# Mutating a minibinder against a Myxococcota ferredoxin subunit

The target was a non-heme iron oxygenase ferredoxin subunit from Myxococcota.

Target sequence: MDLAEPAAIEGLAPGAPVDRPTVRQALRRARPGCVVPARLGRRPVALVVLPDGSAYAVDDRCPHDGGPLSSGFVDGGALVCDRHGWEVDVCTGRCPLRPGAGVASRRVR

Starting binder: MSLRERLEEILEELERVIREPDSLEALKEVVEKMKDVVKYASDEIRELFRRFEEKFERNFGSDFENLDEDDKKANIRMFAYLGRRIIRLFLAQ

Structure prediction before any mutation:
């Protein structure tokens, strides 16, 4: 059931992801300031739309614990993991508080 | 102090925690203030705060003290971000 659109705070949502749209499909539904799960081919990505409307496909694997970044939230250009709060700079994929850690990030809009 | 002024003060406190996320006690103090004001909120906001509290209790249980200092700070800052998002929604309603 895909009715898990909770009250508007990502990171506090109840549902589990079941299905991964392509980046193109997800871009049609995504709103500025949010993150949604998506895929590039077979690769799971966190699709992030920044407040300015630019969009990035970020590898959906937190460098801390390997869990999905797409279950987190976006704040001020950072994608924040909802498990232990690791932050990834959306544009670069780097973790500013953890030099040497990061994930791939690719601008897609 | 009006409800709006109380919410704005809570936002300022959350923003201070975001900038300096080095005290779980500072975060706990602002969460208690949030708890007091959310009783005046819509059902939507109260449900978001309930989920926030549930996550808070899970993350700041006994395992928290075993985290390294950077992970402790990341956890504290995450909850300050989440709290700010709740209060911003409250102010917008």
């Amino acid at each position: 059931m895909d009715l898990a659109e909770p009250a508007a705070i990502e990171g506090l949502a109840p549902g589990a992801p079941v299905d991964r749209p392509t980046v193109r499909q997800a871009l049609r539904r995504a709103r500025p300031g949010c993150v949604v799960p998506a895929r590039l081919g077979r690769r799971p990505v966190a699709l992030v739309v920044l407040p300015d409307g630019s969009a990035y496909a970020v590898d959906d694997r937190c460098p801390h614990d390997g869990g999905p970044l797409s279950s987190g939230f976006v704040d001020g250009g950072a994608l924040v993991c909802d498990r232990h709060g690791w932050e990834v700079d959306v544009c670069t994929g780097r973790c500013p508080l953890r030099p040497g850690a990061g994930v791939a990030s690719r601008r897609v809009r | 102090m009006s409800l709006r002024e109380r919410l704005e003060e809570i936002l300022e406190e959350l923003e201070r925690v975001i900038r300096e996320p080095d005290s779980l006690e500072a975060l706990k103090e602002v969460v208690e203030k949030m708890k007091d004001v959310v009783k005046y909120a819509s059902d939507e906001i109260r449900e978001l705060f309930r989920r926030f509290e549930e996550k808070f209790e899970r993350n700041f249980g006994s395992d928290f003290e075993n985290l390294d200092e950077d992970d402790k700070k990341a956890n504290i800052r995450m909850f300050a971000y989440l709290g700010r998002r709740i209060i911003r929604l409250f102010l917008a309603q």

All structures here were computed, and every statement about binding is a prediction from those models, not a measurement.

## R84N and R85H

In the binder's fourth helix, R84 formed a salt bridge with target D75. R85 paired with target E10, packed against I9 and F73, and hydrogen-bonded to the V74 backbone.

The mutant carrying R84N and R85H was predicted to bind far more weakly than the parent sequence. It had no reliable docked position, perhaps because shorter, largely neutral side chains could not replace arginines facing acids.

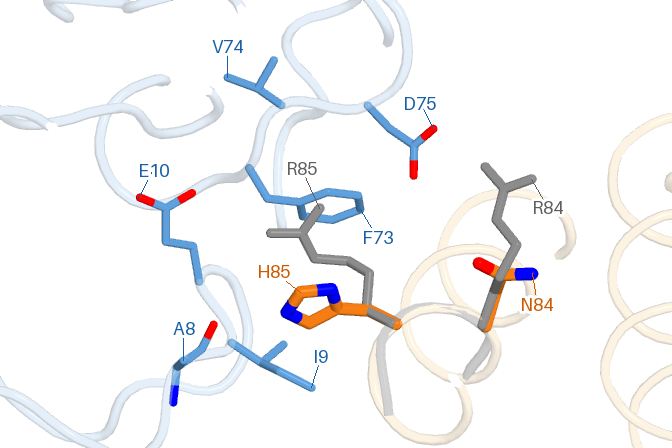
R84N and R85H overlaid on the parent's pose near target E10, F73 and D75, with old side chains gray, new ones orange and target residues blue. Each close-up shows one of several predicted models, with close polar atoms joined by dashes; the text counts only contacts that most of the models share.

## N59R and Y81K

N59, in helix 3, hydrogen-bonded to the backbone of target R83. Y81, in helix 4, lay against target F73, D75, V80 and E87, hydrogen-bonding to the last.

N59R with Y81K versus the parent sequence: far stronger predicted binding. R59 kept the backbone bond, K81 bridged both D75 and E87, and binder K55 gained a salt bridge to target D82. Lysine plausibly suited that acidic patch, though the mutations were not separated. Both were carried forward.

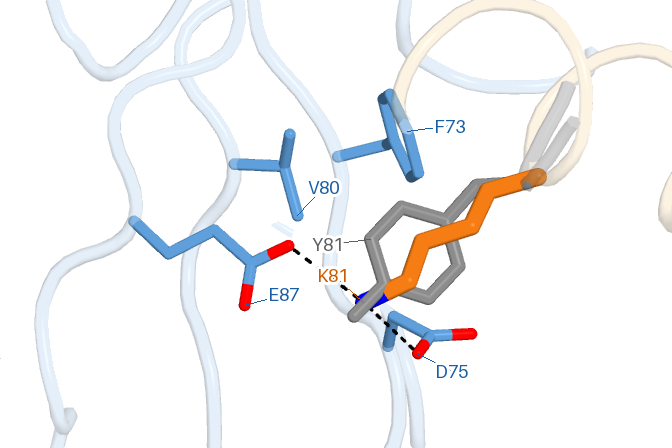
Y81K beside target F73, D75, V80 and E87.

## N75T

Binder N75, in helix 4, rested against target H84. Following N75T, predicted binding was enhanced, and this mutant became the parent sequence.

Threonine only grazed H84, and binder R85 lost its packing against target I9, so the contacts did not explain the gain.

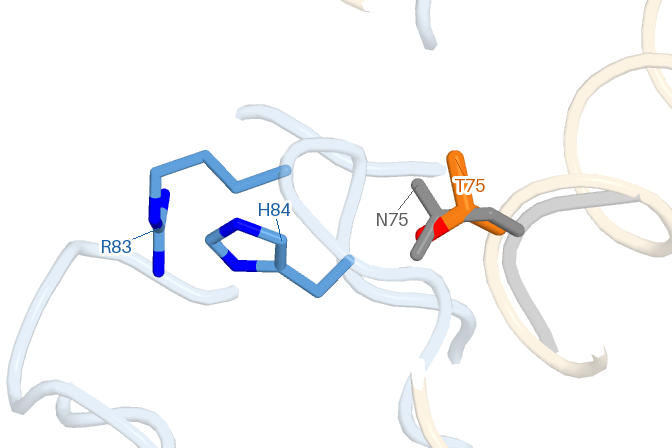
N75T near target R83 and H84.

## L48N and A74S

L48, in helix 3, touched I9 in the target's N-terminal loop, while A74, in helix 4, sat against target G85. With L48N and A74S engineered in, the target was predicted to find the binder a tighter partner.

N48 hydrogen-bonded to the backbone of A7 and I9 and packed against A8 and I9. S74 stayed on G85 and added a hydrogen bond to target R98. Either small polar side chain could have helped by satisfying an exposed polar group. Both joined the parent sequence.

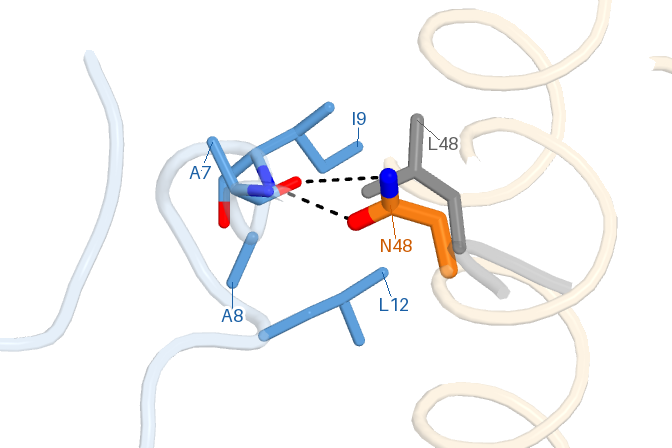
L48N beside target A7, A8, I9 and L12.

## D71Y

D71, in helix 4, hydrogen-bonded to target H64 and W86 and formed a salt bridge with R98. The D71Y mutant was predicted to bind more weakly than the parent sequence.

Tyrosine packed against H64 and W86 but made none of those polar bonds, and binder S74 also lost its bond to R98. Ring packing was apparently a poor trade for that network.

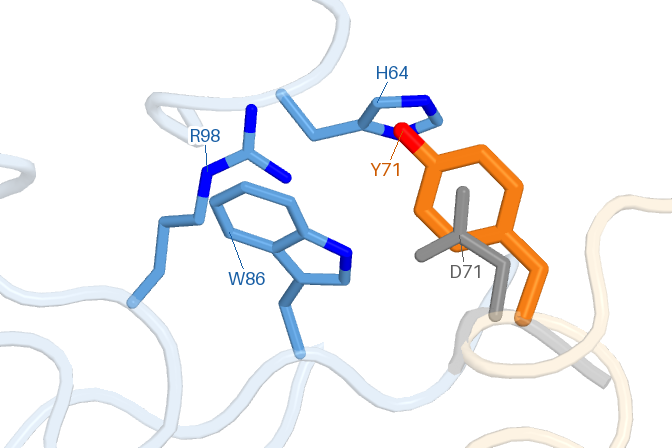
D71Y among target H64, W86 and R98.

## M78F and L89M

In helix 4, M78 nestled among target F73, V80, D82, R83 and G85, while L89 only brushed target I9. M78F with L89M versus the parent sequence: weaker in the prediction.

M89 packed against I9, and F78 reached C81 but left R83, as did binder R59. The rigid ring may have fitted less well than flexible methionine, though this pair could not show that by itself.

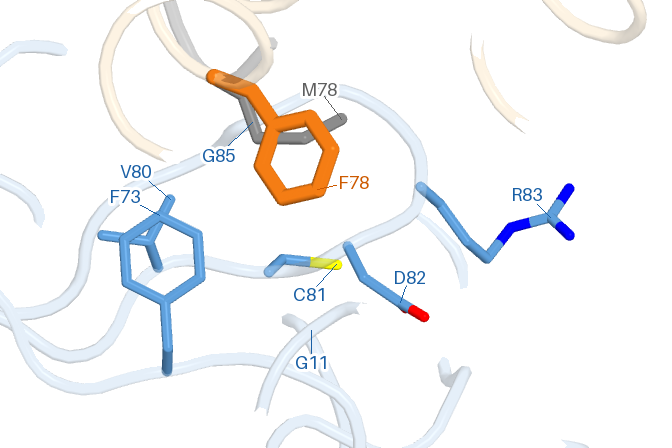
M78F amid target F73, V80, C81, D82, R83 and G85.

## E44Q and M78L

E44, in helix 3, had only slight contact with target A7, while M78 occupied its site between target F73 and G85. Following E44Q and M78L, predicted binding was essentially unaltered, and the parent sequence stayed.

Q44 touched target P6. L78 gave up V80 but added H84, suggesting that another nonpolar side chain of similar size could serve here.

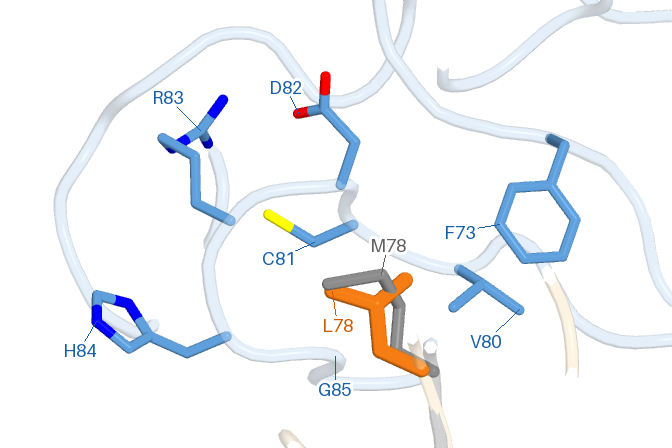
M78L near target F73, D82, R83, H84 and G85.

## R59P

Binder R59 hydrogen-bonded to the backbone of target R83 and leaned on R83 and H84. With R59P engineered in, the target was expected to find the binder about as tight a partner as before.

Proline made no lasting target contact, while binder K55 and S74 gained backbone bonds to target D82 and H84. Arginine therefore looked dispensable, hinting that Y81K had supplied the earlier gain. The mutation was not kept.

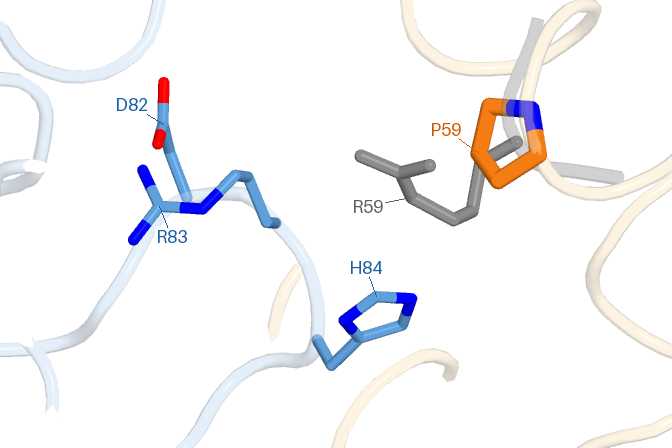
R59P beside target D82, R83 and H84.

## N48Q and K55E

N48 held the backbone of target A7 and I9. K55, also in helix 3, packed against target L12 and paired with D82. The mutant with N48Q and K55E was predicted to bind more weakly than the parent sequence.

The binder shifted, leaving Q48 grazing target L3 and E55 against M1. The longer amide may have missed the backbone, or D82 may have repelled the new glutamate.

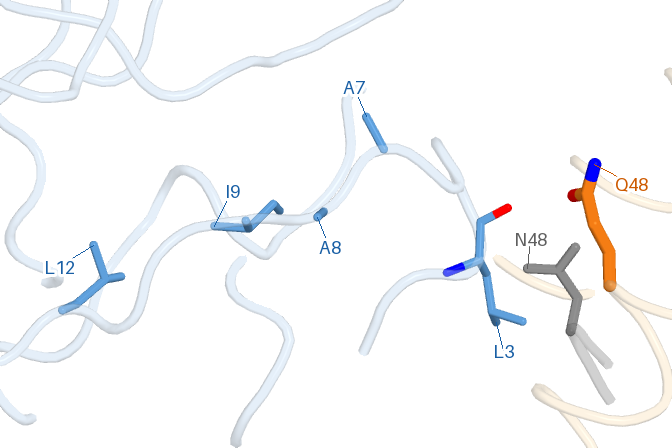
N48Q near target L3, A7, A8, I9 and L12.

## N48K and R59E

Binder N48 and R59 bonded to the target backbone at separate loops, around A7 and R83 respectively. N48K with R59E versus the parent sequence: weaker modelled binding.

The pose moved again. K48 found no stable partner, and E59 just skimmed R83 and H84. Since proline had been tolerated at 59, losing N48's bonds was a likely cause, although an acid near target D82 could also have hurt.

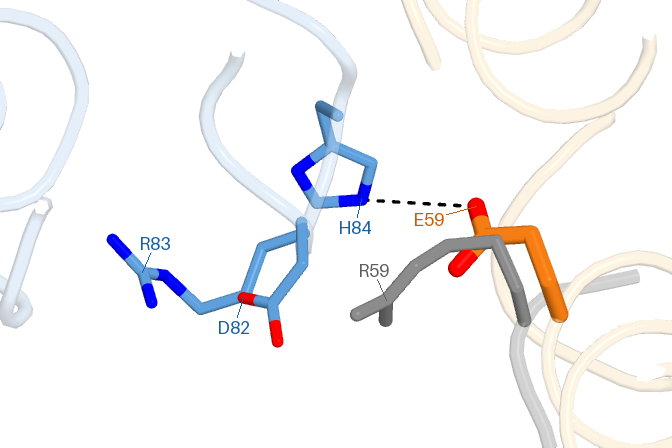
R59E near target D82, R83 and H84.

## M78H

Binder M78 contacted the nonpolar target residues F73 and V80, along with D82, R83 and G85. Following M78H, predicted binding was greatly reduced.

Histidine retained F73, D82 and G85 but lost V80 and R83. A rigid, polar ring was probably costly to bury where methionine or leucine had fitted.

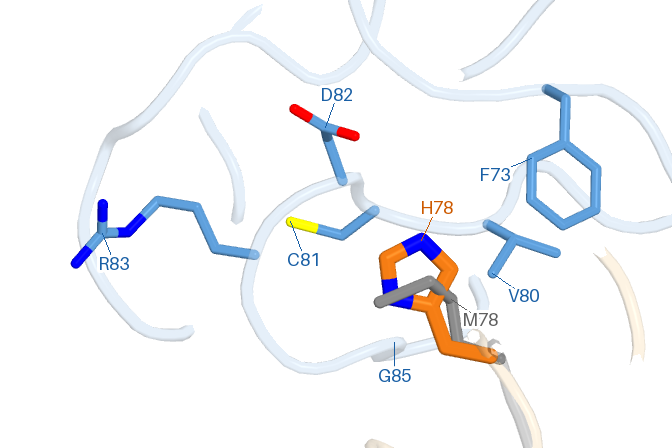
M78H among target F73, V80, D82, R83 and G85.

## M78E and I86F

M78 lay against target F73 and its neighbors, and I86, farther along helix 4, touched target L12. With M78E and I86F engineered in, the target was predicted to find the binder a far looser partner.

No dependable pose emerged. Burying a negative charge beside target D82 was a plausible cause, but the bulkier F86 could have contributed.

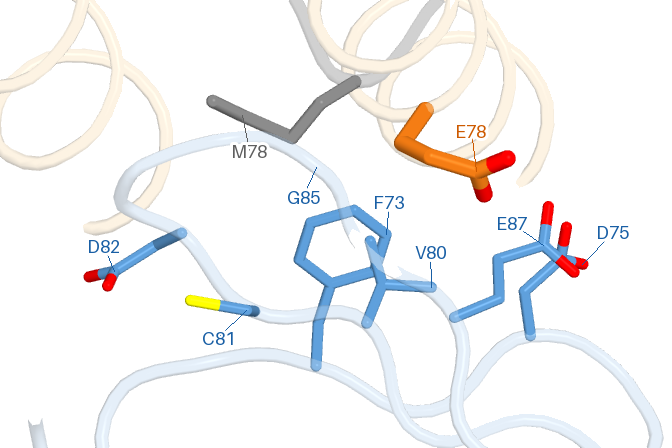
M78E near target F73, V80, D82 and G85.

## E47Q and R59P

In helix 3, E47 rested on target P6, and R59 contacted target R83 and H84. The mutant with E47Q and R59P was predicted to bind about as strongly as the parent sequence, which was retained.

Q47 kept P6 and hydrogen-bonded to target E5, and binder R51 gained bonds to both. P59 again had no persistent contact. The extra bonds near the target's N-terminus brought no evident net benefit.

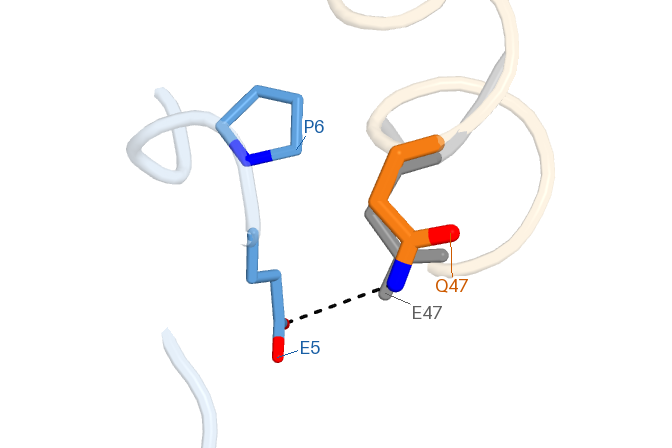
E47Q beside target E5 and P6.

## E44A

Binder E44 sat at the rim, scarcely reaching target A7. E44A versus the parent sequence: roughly equivalent predicted binding.

Alanine made only glancing contact with target P6, consistent with this position contributing little. The parent sequence was unchanged.

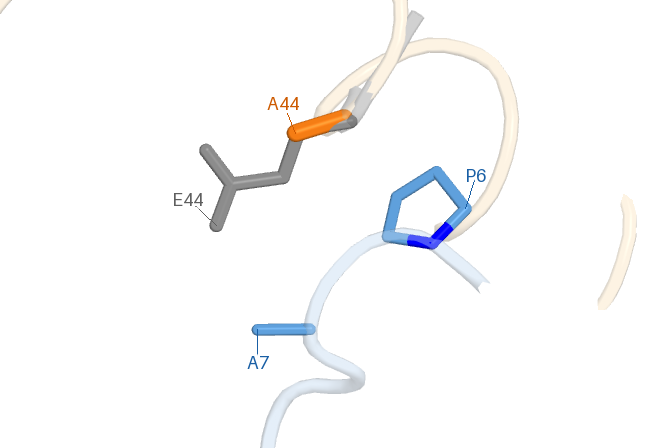
E44A near target P6 and A7.

## D71E

Binder D71 linked target H64, W86 and R98 through hydrogen bonds and a salt bridge. Following D71E, predicted binding was reduced.

Glutamate still bonded to H64 but lost W86 and R98. The charge was the same, so the extra methylene probably carried the carboxylate out of position.

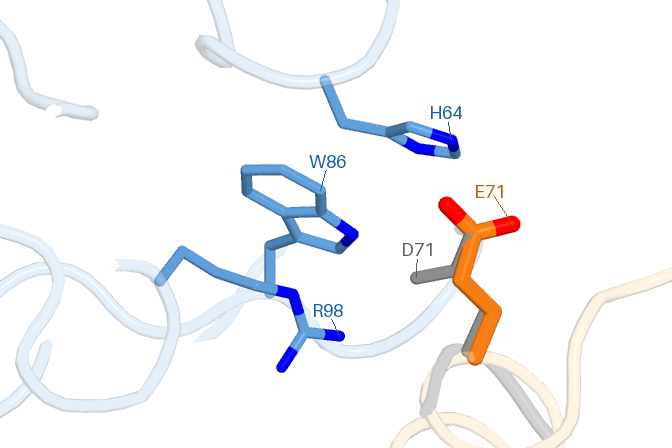
D71E among target H64, W86 and R98.

## D63T and S74K

D63, in helix 3, hydrogen-bonded to target H84. S74 sat against target G85 and bonded to R98. With D63T and S74K engineered in, the target was expected to find the binder a much looser partner.

T63 had no consistent contact. K74 spread over G85, W86 and L97, and binder D71 lost its salt bridge to R98. A long cation beside R98 may have disrupted that network, though the lost H84 bond could also have mattered.

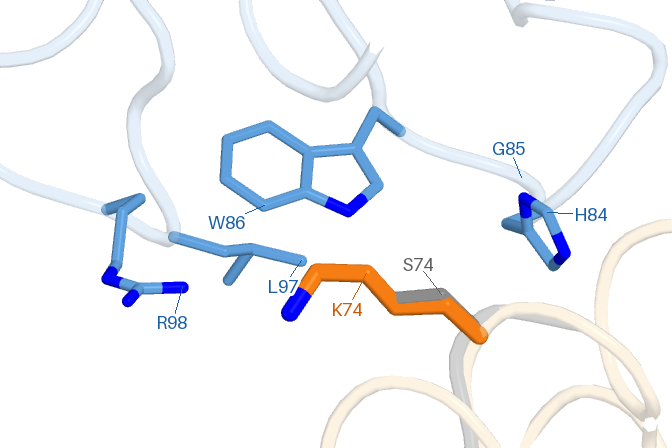
S74K near target G85, W86, L97 and R98.

## M78F

Here M78, which packed against target F73, V80, D82, R83 and G85, was mutated alone. The M78F mutant was predicted to bind more weakly than the parent sequence.

As before, phenylalanine gained C81, while both it and binder R59 lost packing against R83. M78F was thus enough to cause a drop without L89M, probably through its bulk and shape.

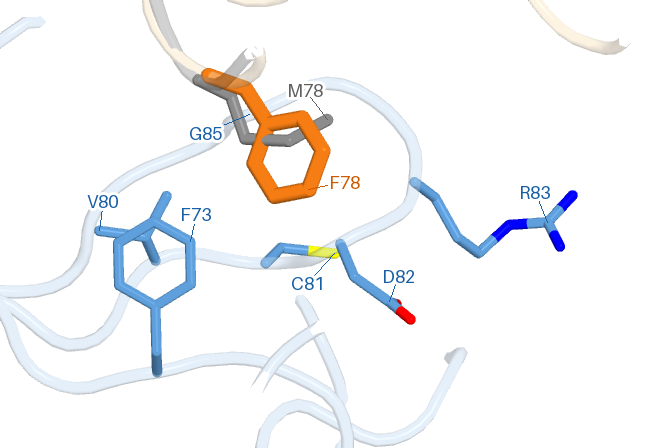
M78F alone amid target F73, V80, C81, D82, R83 and G85.

## N48L and R59Y

Binder N48 bonded to the backbone of target A7 and I9, and R59 to that of R83. N48L with R59Y versus the parent sequence: weaker predicted binding.

Y59 bonded to the backbone of both D82 and R83, while the restored leucine merely packed against I9. Every mutant that replaced N48 had fared worse, pointing to its backbone bonds, although each carried a second mutation.

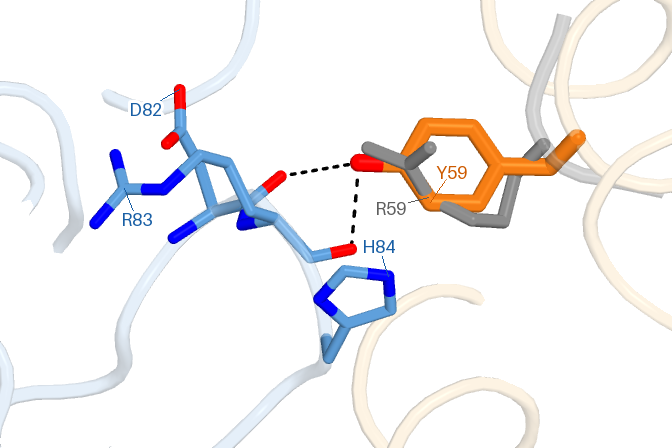
R59Y beside target D82, R83 and H84.

## R85Y

Binder R85 paired with target E10, packed against F73 and hydrogen-bonded to the V74 backbone. Following R85Y, predicted binding was reduced.

Tyrosine lost all of these and only brushed target P6. The site seemed to need arginine's charge and reach, which histidine had also lacked.

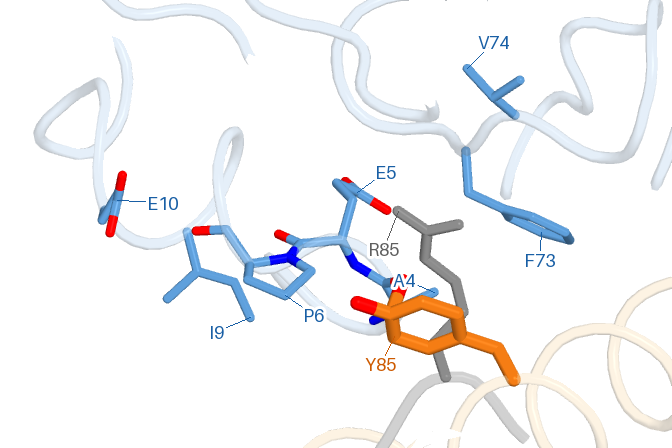
R85Y near target P6, E10, F73 and V74.

## The final design

The best design combined L48N, N59R, A74S, N75T and Y81K. It had a confidently modelled interface and was predicted to bind far more strongly than the starting binder.

Final binder: MSLRERLEEILEELERVIREPDSLEALKEVVEKMKDVVKYASDEIRENFRRFEEKFERRFGSDFENLDEDDKKSTIRMFAKLGRRIIRLFLAQ

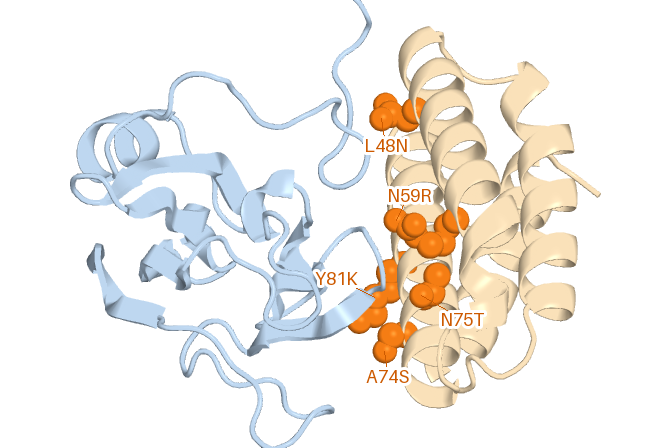
The final complex, with the target pale blue, the binder pale orange and side chains that differ from the start shown as orange spheres.

## What this target wants from a binder

The predictions favored a nonpolar center surrounded by well-placed polar groups. Binder position 78, against target F73 and V80, suited methionine and appeared to tolerate leucine. F52, L82 and I86 covered target L12. Around them, the favored design set positive charges against the target's acids: K81 at D75 and E87, R84 at D75, R85 at E10 and K55 at D82.

Short polar side chains were favored elsewhere: aspartate at 71 for target H64, W86 and R98, serine at 74 for R98, and asparagine at 48 for the N-terminal loop's backbone. Threonine beat asparagine at 75 for unclear reasons, while positions 44, 47 and 59 tolerated the changes noted above.

The models argued against rings at 78, a longer side chain at 71 and tyrosine at 85. On the weaker evidence of paired mutations, they also discouraged acids at 55 or 78, lysine at 74 and replacing N48.